# Editing a nanobody against a TipAS domain

The starting design was a 122-residue nanobody with all three of its binding loops resting on the target, a TipAS antibiotic-recognition domain-containing protein from Phytohabitans houttuyneae.

Target sequence: MLEVDEWWAGLTEAERELALRHRDDDPLHAEVVRQLYTPGAMWGEPARNGRGVDRWHWAPEVRDFLAGGCE

Starting nanobody: QVQLQESGGGSVQPGGSLTLSCAASGYTDNILVMGWFRQAPGKENEGVAAIYSRGGYPTYADSVKGRFTISRDNAKDTVYLRMNSLKPEDTAIYYCASLAYDEDADLFRYYWGQGTQVTVSS

This is the structural model for those sequences.
């Protein structure tokens, strides 16, 4: 299970800025996924054609943290 | 995009060891995770182990924890699966797999190696 505080503490300043800039995105931009993916921080839906992963989302606890608790 | 080349499969007796390798080439900066799946005859495909690009975090199926170790050599874009204490139920075709961003399709796509046979029998 992801510890959101530990995840946040492990990010660089640039990574934190990227996360905050995109905190309200749904689905997430591929750039965000590629740069910030950590197991449990975000998840992706199987593509409708079955050939990949599309439509990425922040995990709920991460979205809540980014919305109001990141310090 | 991403190509995966496996090696290291073979036959061993129970209790033996093997190390599988998977070399990634192409747009390897787009790789999110690399790992191993296996398929035994008459069974469904099973995830075995994976290692994530960010942080190098390994994950394992419960059936292989303590016996298998996944590692990554970032300088060579190669992932290794060290398999110790092999059992007959580990017999399967092992596939290297990667989830990576496909810039042409604008989505994350699965890429698979050709598979390498591991056989554990007396």
């Amino acid at each position: 299970m992801l510890e959101v505080d530990e995840w946040w503490a492990g990010l660089t300043e640039a990574e934190r800025e990227l996360a905050l800039r995109h905190r309200d995105d749904d689905p997430l931009h591929a750039e965000v996924v590629r740069q910030l993916y950590t197991p449990g921080a975000m998840w992706g839906e199987p593509a409708r054609n079955g050939r990949g992963v599309d439509r990425w989302h922040w995990a709920p606890e991460v979205r809540d943290f980014l919305a109001g608790g990141c310090e | 995009q991403v190509q995966l080349q496996e090696s290291g499969g073979g036959s061993v007796q129970p209790g033996g060891s093997l190390t599988l390798s998977c070399a990634a080439s192409g747009y390897t900066d787009n790789i999110l995770v690399m790992g191993w799946f296996r398929q035994a005859p008459g069974k469904e495909n099973e995830g075995v182990a994976a290692i994530y690009s960010r942080g190098g975090y390994p994950t394992y199926a419960d059936s292989v924890k303590g016996r298998f170790t996944i590692s990554r050599d970032n300088a060579k874009d190669t992932v290794y699966l060290r398999m110790n204490s092999l059992k007959p139920e580990d017999t399967a075709i092992y596939y290297c797999a990667s989830l990576a961003y496909d810039e042409d399709a604008d989505l994350f796509r699965y890429y698979w190696g050709q598979g390498t046979q591991v056989t554990v029998s007396s």

Each edit's effect was inferred by computation, so all structures and outcomes here are predictions, not measurements. Numbering runs sequentially along each chain rather than following an antibody scheme.

Phe108, in CDR3, lay against target Ala30, Val33, Arg34 and Trp56, and formed a backbone hydrogen bond with target Val53. Leu32, Leu99 and Tyr110 extended this largely nonpolar contact. In CDR2, Tyr52 and Tyr57 met target Pro39, while Arg54 made a salt bridge with target Glu15.

At each step, a script edited the reference, meaning the best design so far. Target residues are always labelled as such; all others are the nanobody's.

## Step 1: A105E and R109L

Ala105 had no steady contact, and Arg109 hydrogen-bonded to the backbone of target Arg51. The pair was predicted to improve binding greatly and became the reference. Glu105 stayed free, but Leu109 packed on target Arg51, Tyr110 gained packing and a backbone hydrogen bond there, and Leu107 reached target Asp54. Removing a positive charge beside an arginine may have helped, although neither edit was tried alone.

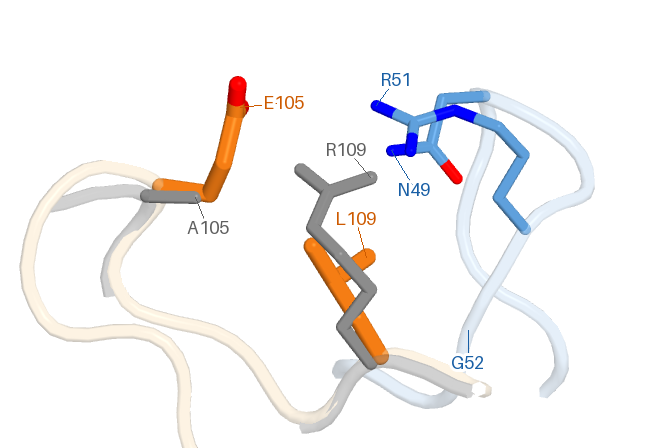
R109L and A105E near target Arg51, with old side chains gray, new ones orange and target residues blue. Here and below, any dashes link polar atoms that lie close in one sampled model; the discussion ignores those that don't recur across predictions.

## Step 2: Y52F and L107V

Tyr52 rested on target Tyr37 and Pro39, and Leu107 on target Asp54. The variant scored about level with the reference, which stayed. Both replacements kept those contacts, suggesting that the hydroxyl and the longer side chain were dispensable.

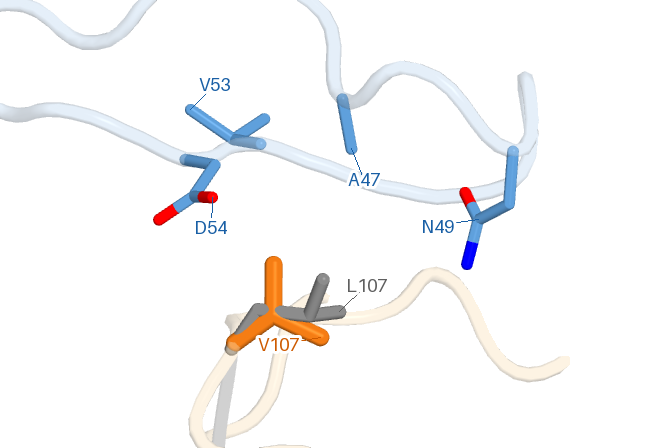
L107V beside target Val53 and Asp54.

## Step 3: L109S and Y110E

Leu109 lay on target Arg51, while Tyr110 spanned target Arg51, Gly52 and Val53. This pair came out behind in the prediction. Ser109 only grazed the target, and Glu110 held target Arg51 but lost the other two residues. Reduced nonpolar coverage probably cost more than an opposite charge could supply.

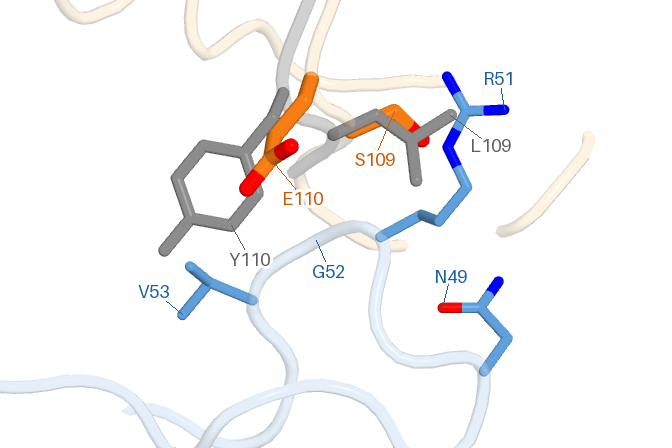
Y110E and L109S along target Arg51, Gly52 and Val53.

## Step 4: E105D and Y110L

Glu105 had no lasting partner, whereas Tyr110 covered target residues 51 to 53. The result scored far below the reference, and no reliable binding arrangement emerged. Losing the aromatic ring seems the likelier cause, since only that position had steady contacts.

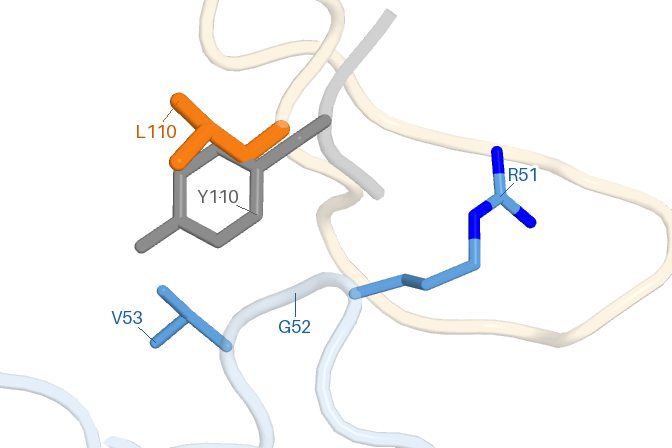
Y110L by target Arg51, Gly52 and Val53.

## Step 5: Y101N and L107G

Tyr101 leaned on target Ala30 and Arg34, and Leu107 on target Asp54. Predicted binding was sharply diminished, leaving the nanobody's placement uncertain. Both edits removed packing surface, and glycine may also have loosened CDR3.

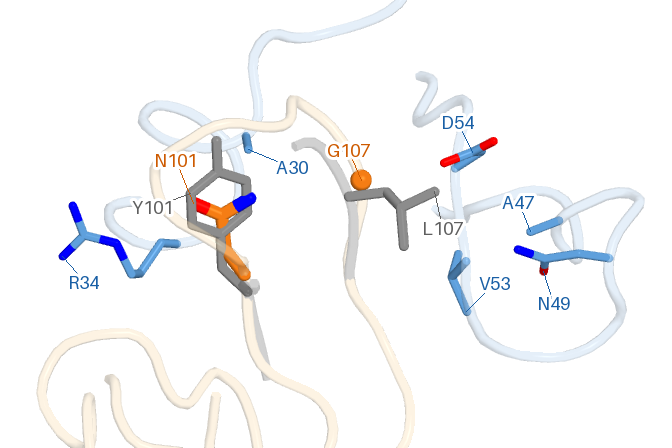
L107G and Y101N with target Ala30, Arg34 and Asp54.

## Step 6: R54H and L109D

Arg54 paired with target Glu15 and touched target Leu36; Leu109 sat against target Arg51. These edits were predicted to impair binding. His54 made a hydrogen bond in place of the salt bridge. Asp109 formed a salt bridge with target Arg51 and a hydrogen bond with target Asn49, but Tyr110 lost its backbone bond. The new polar contacts apparently failed to make up for the losses.

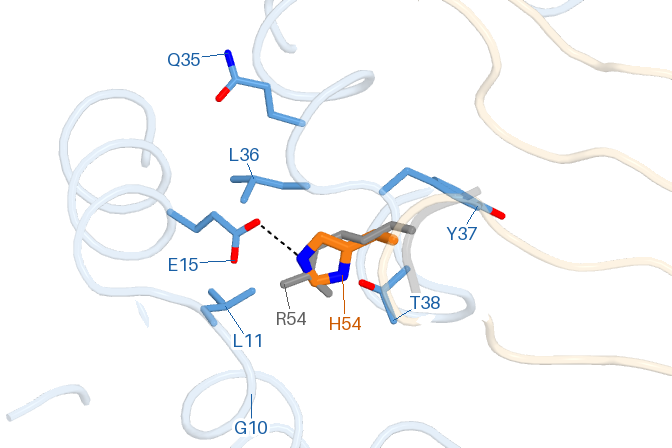
R54H near target Glu15 and Leu36.

## Step 7: N30G, Y52F, Y101L and L107V

Asn30 brushed target Arg34, and Tyr101 packed on it and on target Ala30. Tyr52 still met target Tyr37 and Pro39, and Leu107 target Asp54. The variant scored above the reference, and all four edits were carried forward.

Leu101 kept the contact with target Arg34. New hydrogen bonds linked Asp29's backbone to that arginine, and Arg54 to the backbone of target Gln35. Because Y52F and L107V had been neutral together, the gain plausibly involved N30G, Y101L or both.

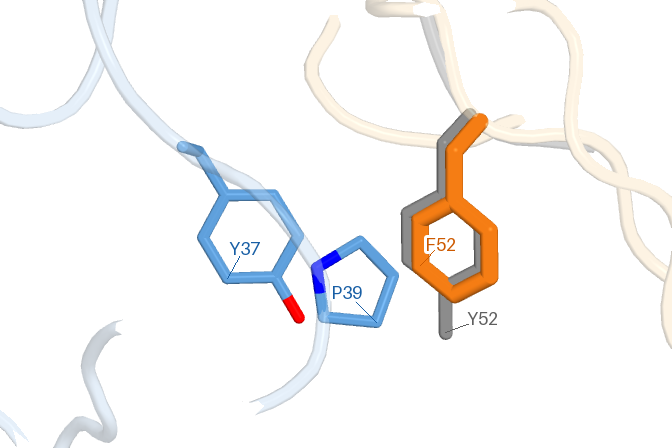
Y52F against target Tyr37 and Pro39.

## Step 8: R54I and F108N

Arg54 held target Glu15 and the nearby backbone, while Phe108 sat between the target's helix and strand. The prediction put this variant far behind, without a dependable position on the target. It probably suffered from losing a charge pair and a central ring at once.

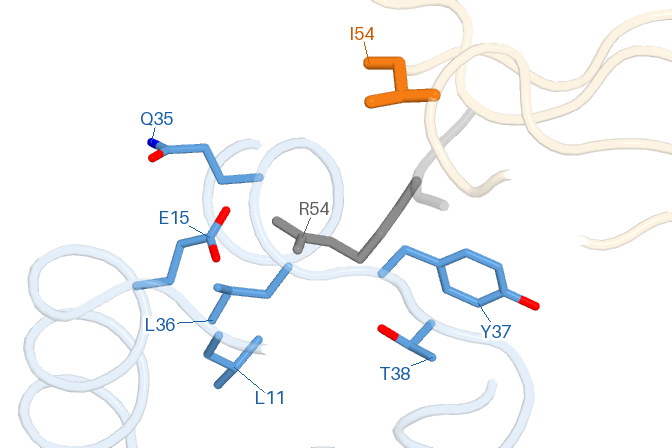
R54I, overlaid on the earlier design's pose, near target Glu15 and Leu36.

## Step 9: Y27T, D106E, F108M and Y110E

Tyr27 and Asp106 only skimmed target Arg34 and Ala30, respectively. Phe108 and Tyr110 both bonded to the target's backbone and packed broadly. The set was predicted to impair binding severely, and no convincing complex formed. Removing both CDR3 rings is the most plausible explanation.

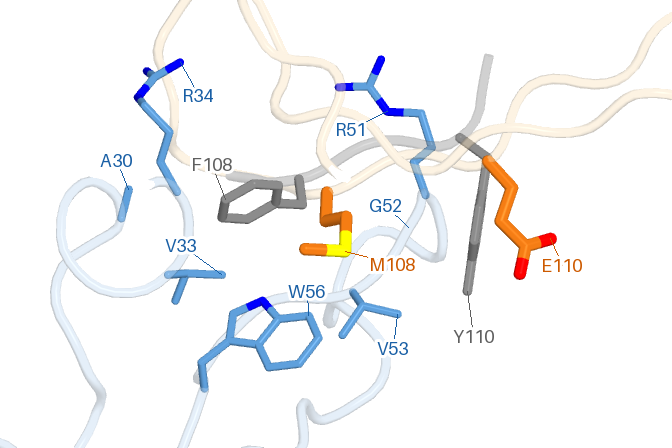
F108M and Y110E with target Val33, Arg51, Val53 and Trp56.

## Step 10: D106L and L109G

Asp106 lightly touched target Ala30, as Leu109 now did target Arg51 and Gly52. This variant scored below the reference. Leu106 added no real packing, and Gly109 only grazed target Gly52. Tyr110's backbone bond disappeared, along with one contact each from Leu32 and Arg54. Leu109 may therefore support its neighbour even when touching little itself.

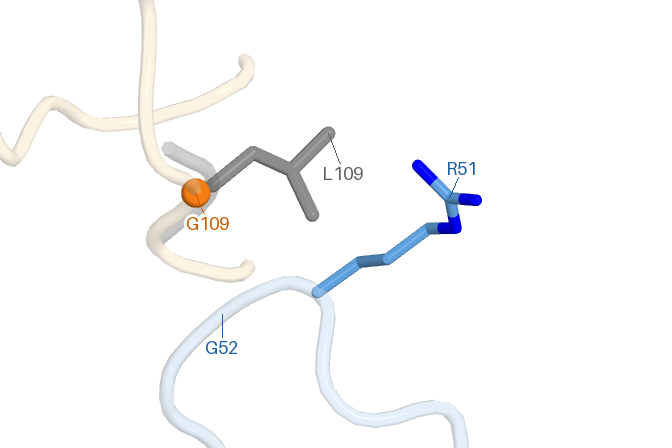
L109G beside target Arg51 and Gly52.

## Step 11: M34V and P58K

Neither Met34 nor Pro58 made steady contact with the target. The edits were predicted to boost binding, and this design became the reference. The new residues also stayed clear, although Tyr57 regained its starting contact with target Pro39. A shift in the loops is possible, but the contacts do not explain the gain well.

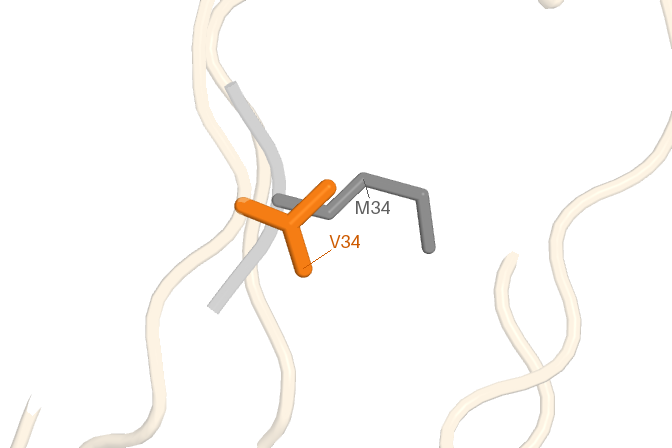
M34V, with no target residue close enough to draw.

## Step 12: D29F, L32Q, L109H and Y110E

Asp29's backbone bonded to target Arg34, and Leu32 nestled against target Val33, Tyr37 and Trp56. Leu109 and Tyr110 lay on target Arg51. The variant came out far behind in the prediction, with its placement unresolved. Putting polar groups at three packing positions may have been too costly.

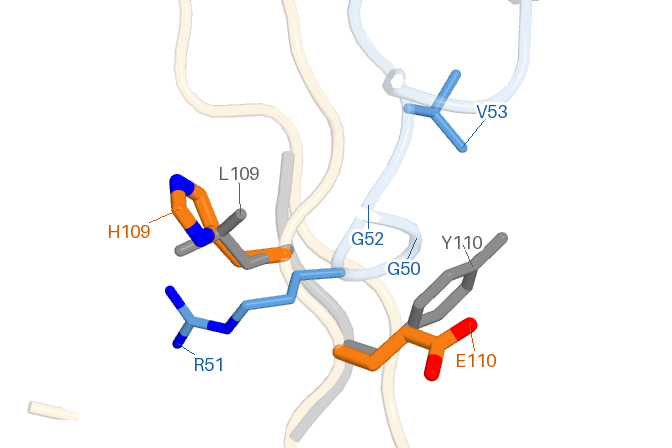
Y110E and L109H, overlaid on the earlier design's pose, by target Arg51 and Val53.

## Step 13: L99G and Y110S

Leu99 touched target Val53 and Trp56, and Tyr110 shared that valine. Predicted binding diminished greatly, and no trustworthy arrangement appeared. Two such small residues probably left the target's strand uncovered.

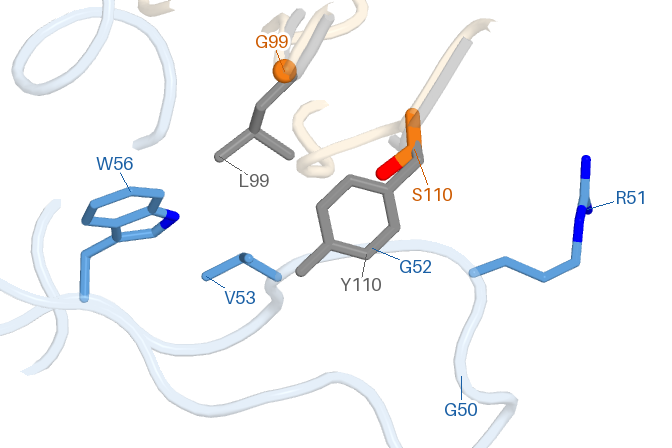
Y110S and L99G, overlaid on the earlier design's pose, near target Val53 and Trp56.

## Step 14: L32V, R54N, Y57L and L109V

Leu32 met target Val33, Tyr37 and Trp56, and Arg54 bonded to target Glu15 and Gln35. Tyr57 rested on target Pro39, and Leu109 on target Arg51. The combination scored far below the reference.

Leu57 kept its contact, but Val32 lost target Val33 and Trp56, Asn54 merely packed on target Leu36, and Val109 hardly reached the target. Tyr110 let go of target Arg51, which formed a salt bridge with Glu105. The shorter side chains seem to have lacked the necessary reach.

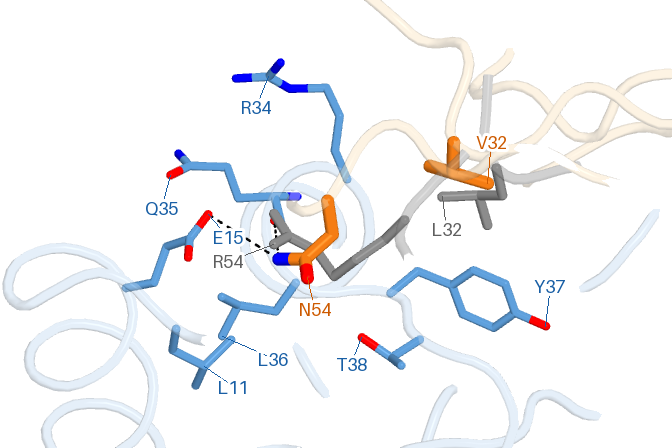
R54N and L32V near target Glu15, Arg34, Leu36 and Tyr37.

## Step 15: R54H, V107M, F108K and Y110H

Arg54 engaged target Glu15, while Val107, Phe108 and Tyr110 lined target residues 51 to 56. A large impairment of binding was predicted, with no credible placement. Lysine at the nonpolar site beside target Arg34 is one suspect among four edits.

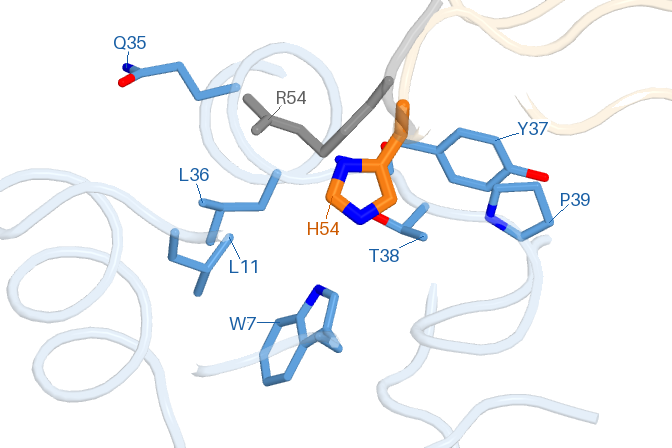
R54H, overlaid on the earlier design's pose, near target Gln35, Leu36 and Tyr37.

## Step 16: F52I and F108W

Phe52 lay on target Tyr37 and Pro39, and Phe108 on target Ala30, Val33, Arg34 and Trp56. The pair finished far behind in the prediction. Both replacements kept their partners, and Trp108 added packing on target Val53, but Asp29 and Val107 lost their contacts. The larger ring may have displaced its neighbours, or isoleucine may have fitted less well than a flat ring.

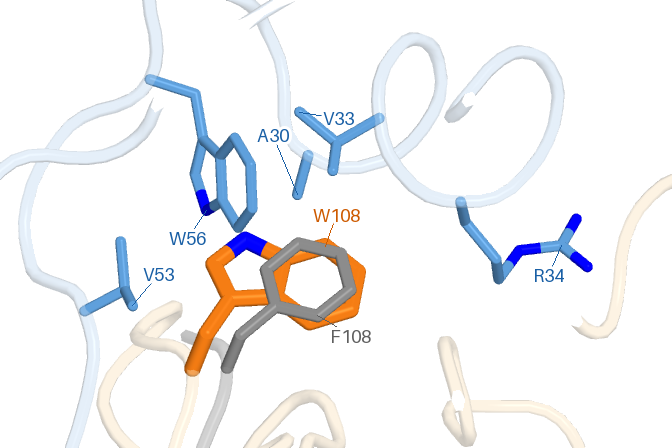
F108W among target Ala30, Val33, Arg34, Val53 and Trp56.

## Step 17: L99M, L101I, V107R and Y110N

Leu99 and Tyr110 flanked target Val53, Leu101 touched target Arg34, and Val107 touched target Asp54. The variant scored far below the reference and could not be placed reliably. The loss of Tyr110 fits earlier results, though the other edits may have contributed.

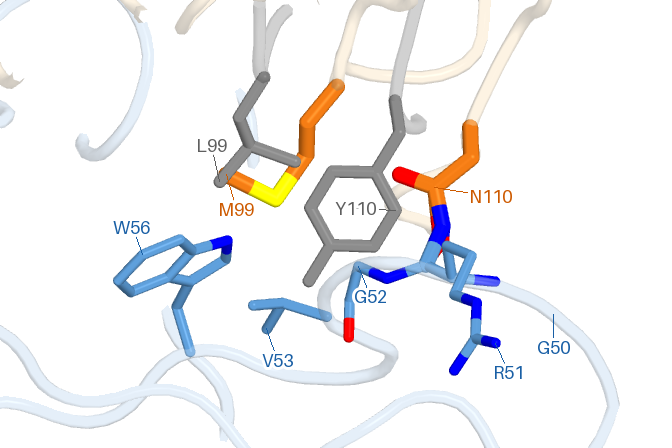
Y110N and L99M near target Arg51, Val53 and Trp56.

## Step 18: Y27S and L99K

Tyr27 just brushed target Arg34, while Leu99 packed on target Val53 and Trp56. These edits were predicted to diminish binding steeply, and no clear complex emerged. A charge against that nonpolar pair is the likelier cause.

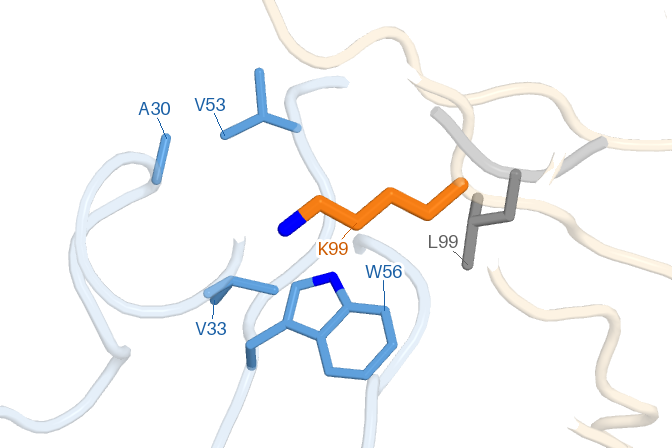
L99K near target Val33, Val53 and Trp56.

## What the target wants

The best design came from step 11 and carried N30G, M34V, Y52F, P58K, Y101L, A105E, L107V and R109L. It scored far above the start, with a predicted interface of moderate confidence.

Final nanobody: QVQLQESGGGSVQPGGSLTLSCAASGYTDGILVVGWFRQAPGKENEGVAAIFSRGGYKTYADSVKGRFTISRDNAKDTVYLRMNSLKPEDTAIYYCASLALDEDEDVFLYYWGQGTQVTVSS

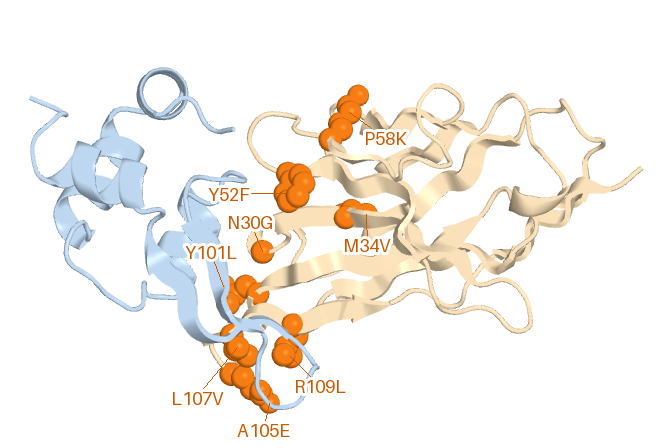
The final complex, with the target pale blue, the nanobody pale orange and changed side chains as orange spheres.

Because edits always came in groups, preferences at single positions remain inferences. The predictions favored a nonpolar centre, with Phe108, Leu32 and Leu99 around target Val33, Val53 and Trp56. Alongside it, they favored Leu109 and the ring of Tyr110 at target Arg51, with backbone hydrogen bonds from positions 108 and 110. In CDR2, they favored an aromatic residue at 52 over target Tyr37 and Pro39, and the long, positive Arg54 reaching target Glu15. Smaller nonpolar residues sufficed at 101 and 107.

The predictions argued against shrinking the central side chains, making them polar or charged, or enlarging Phe108. They also gave no support to trading packing at target Arg51 for a salt bridge.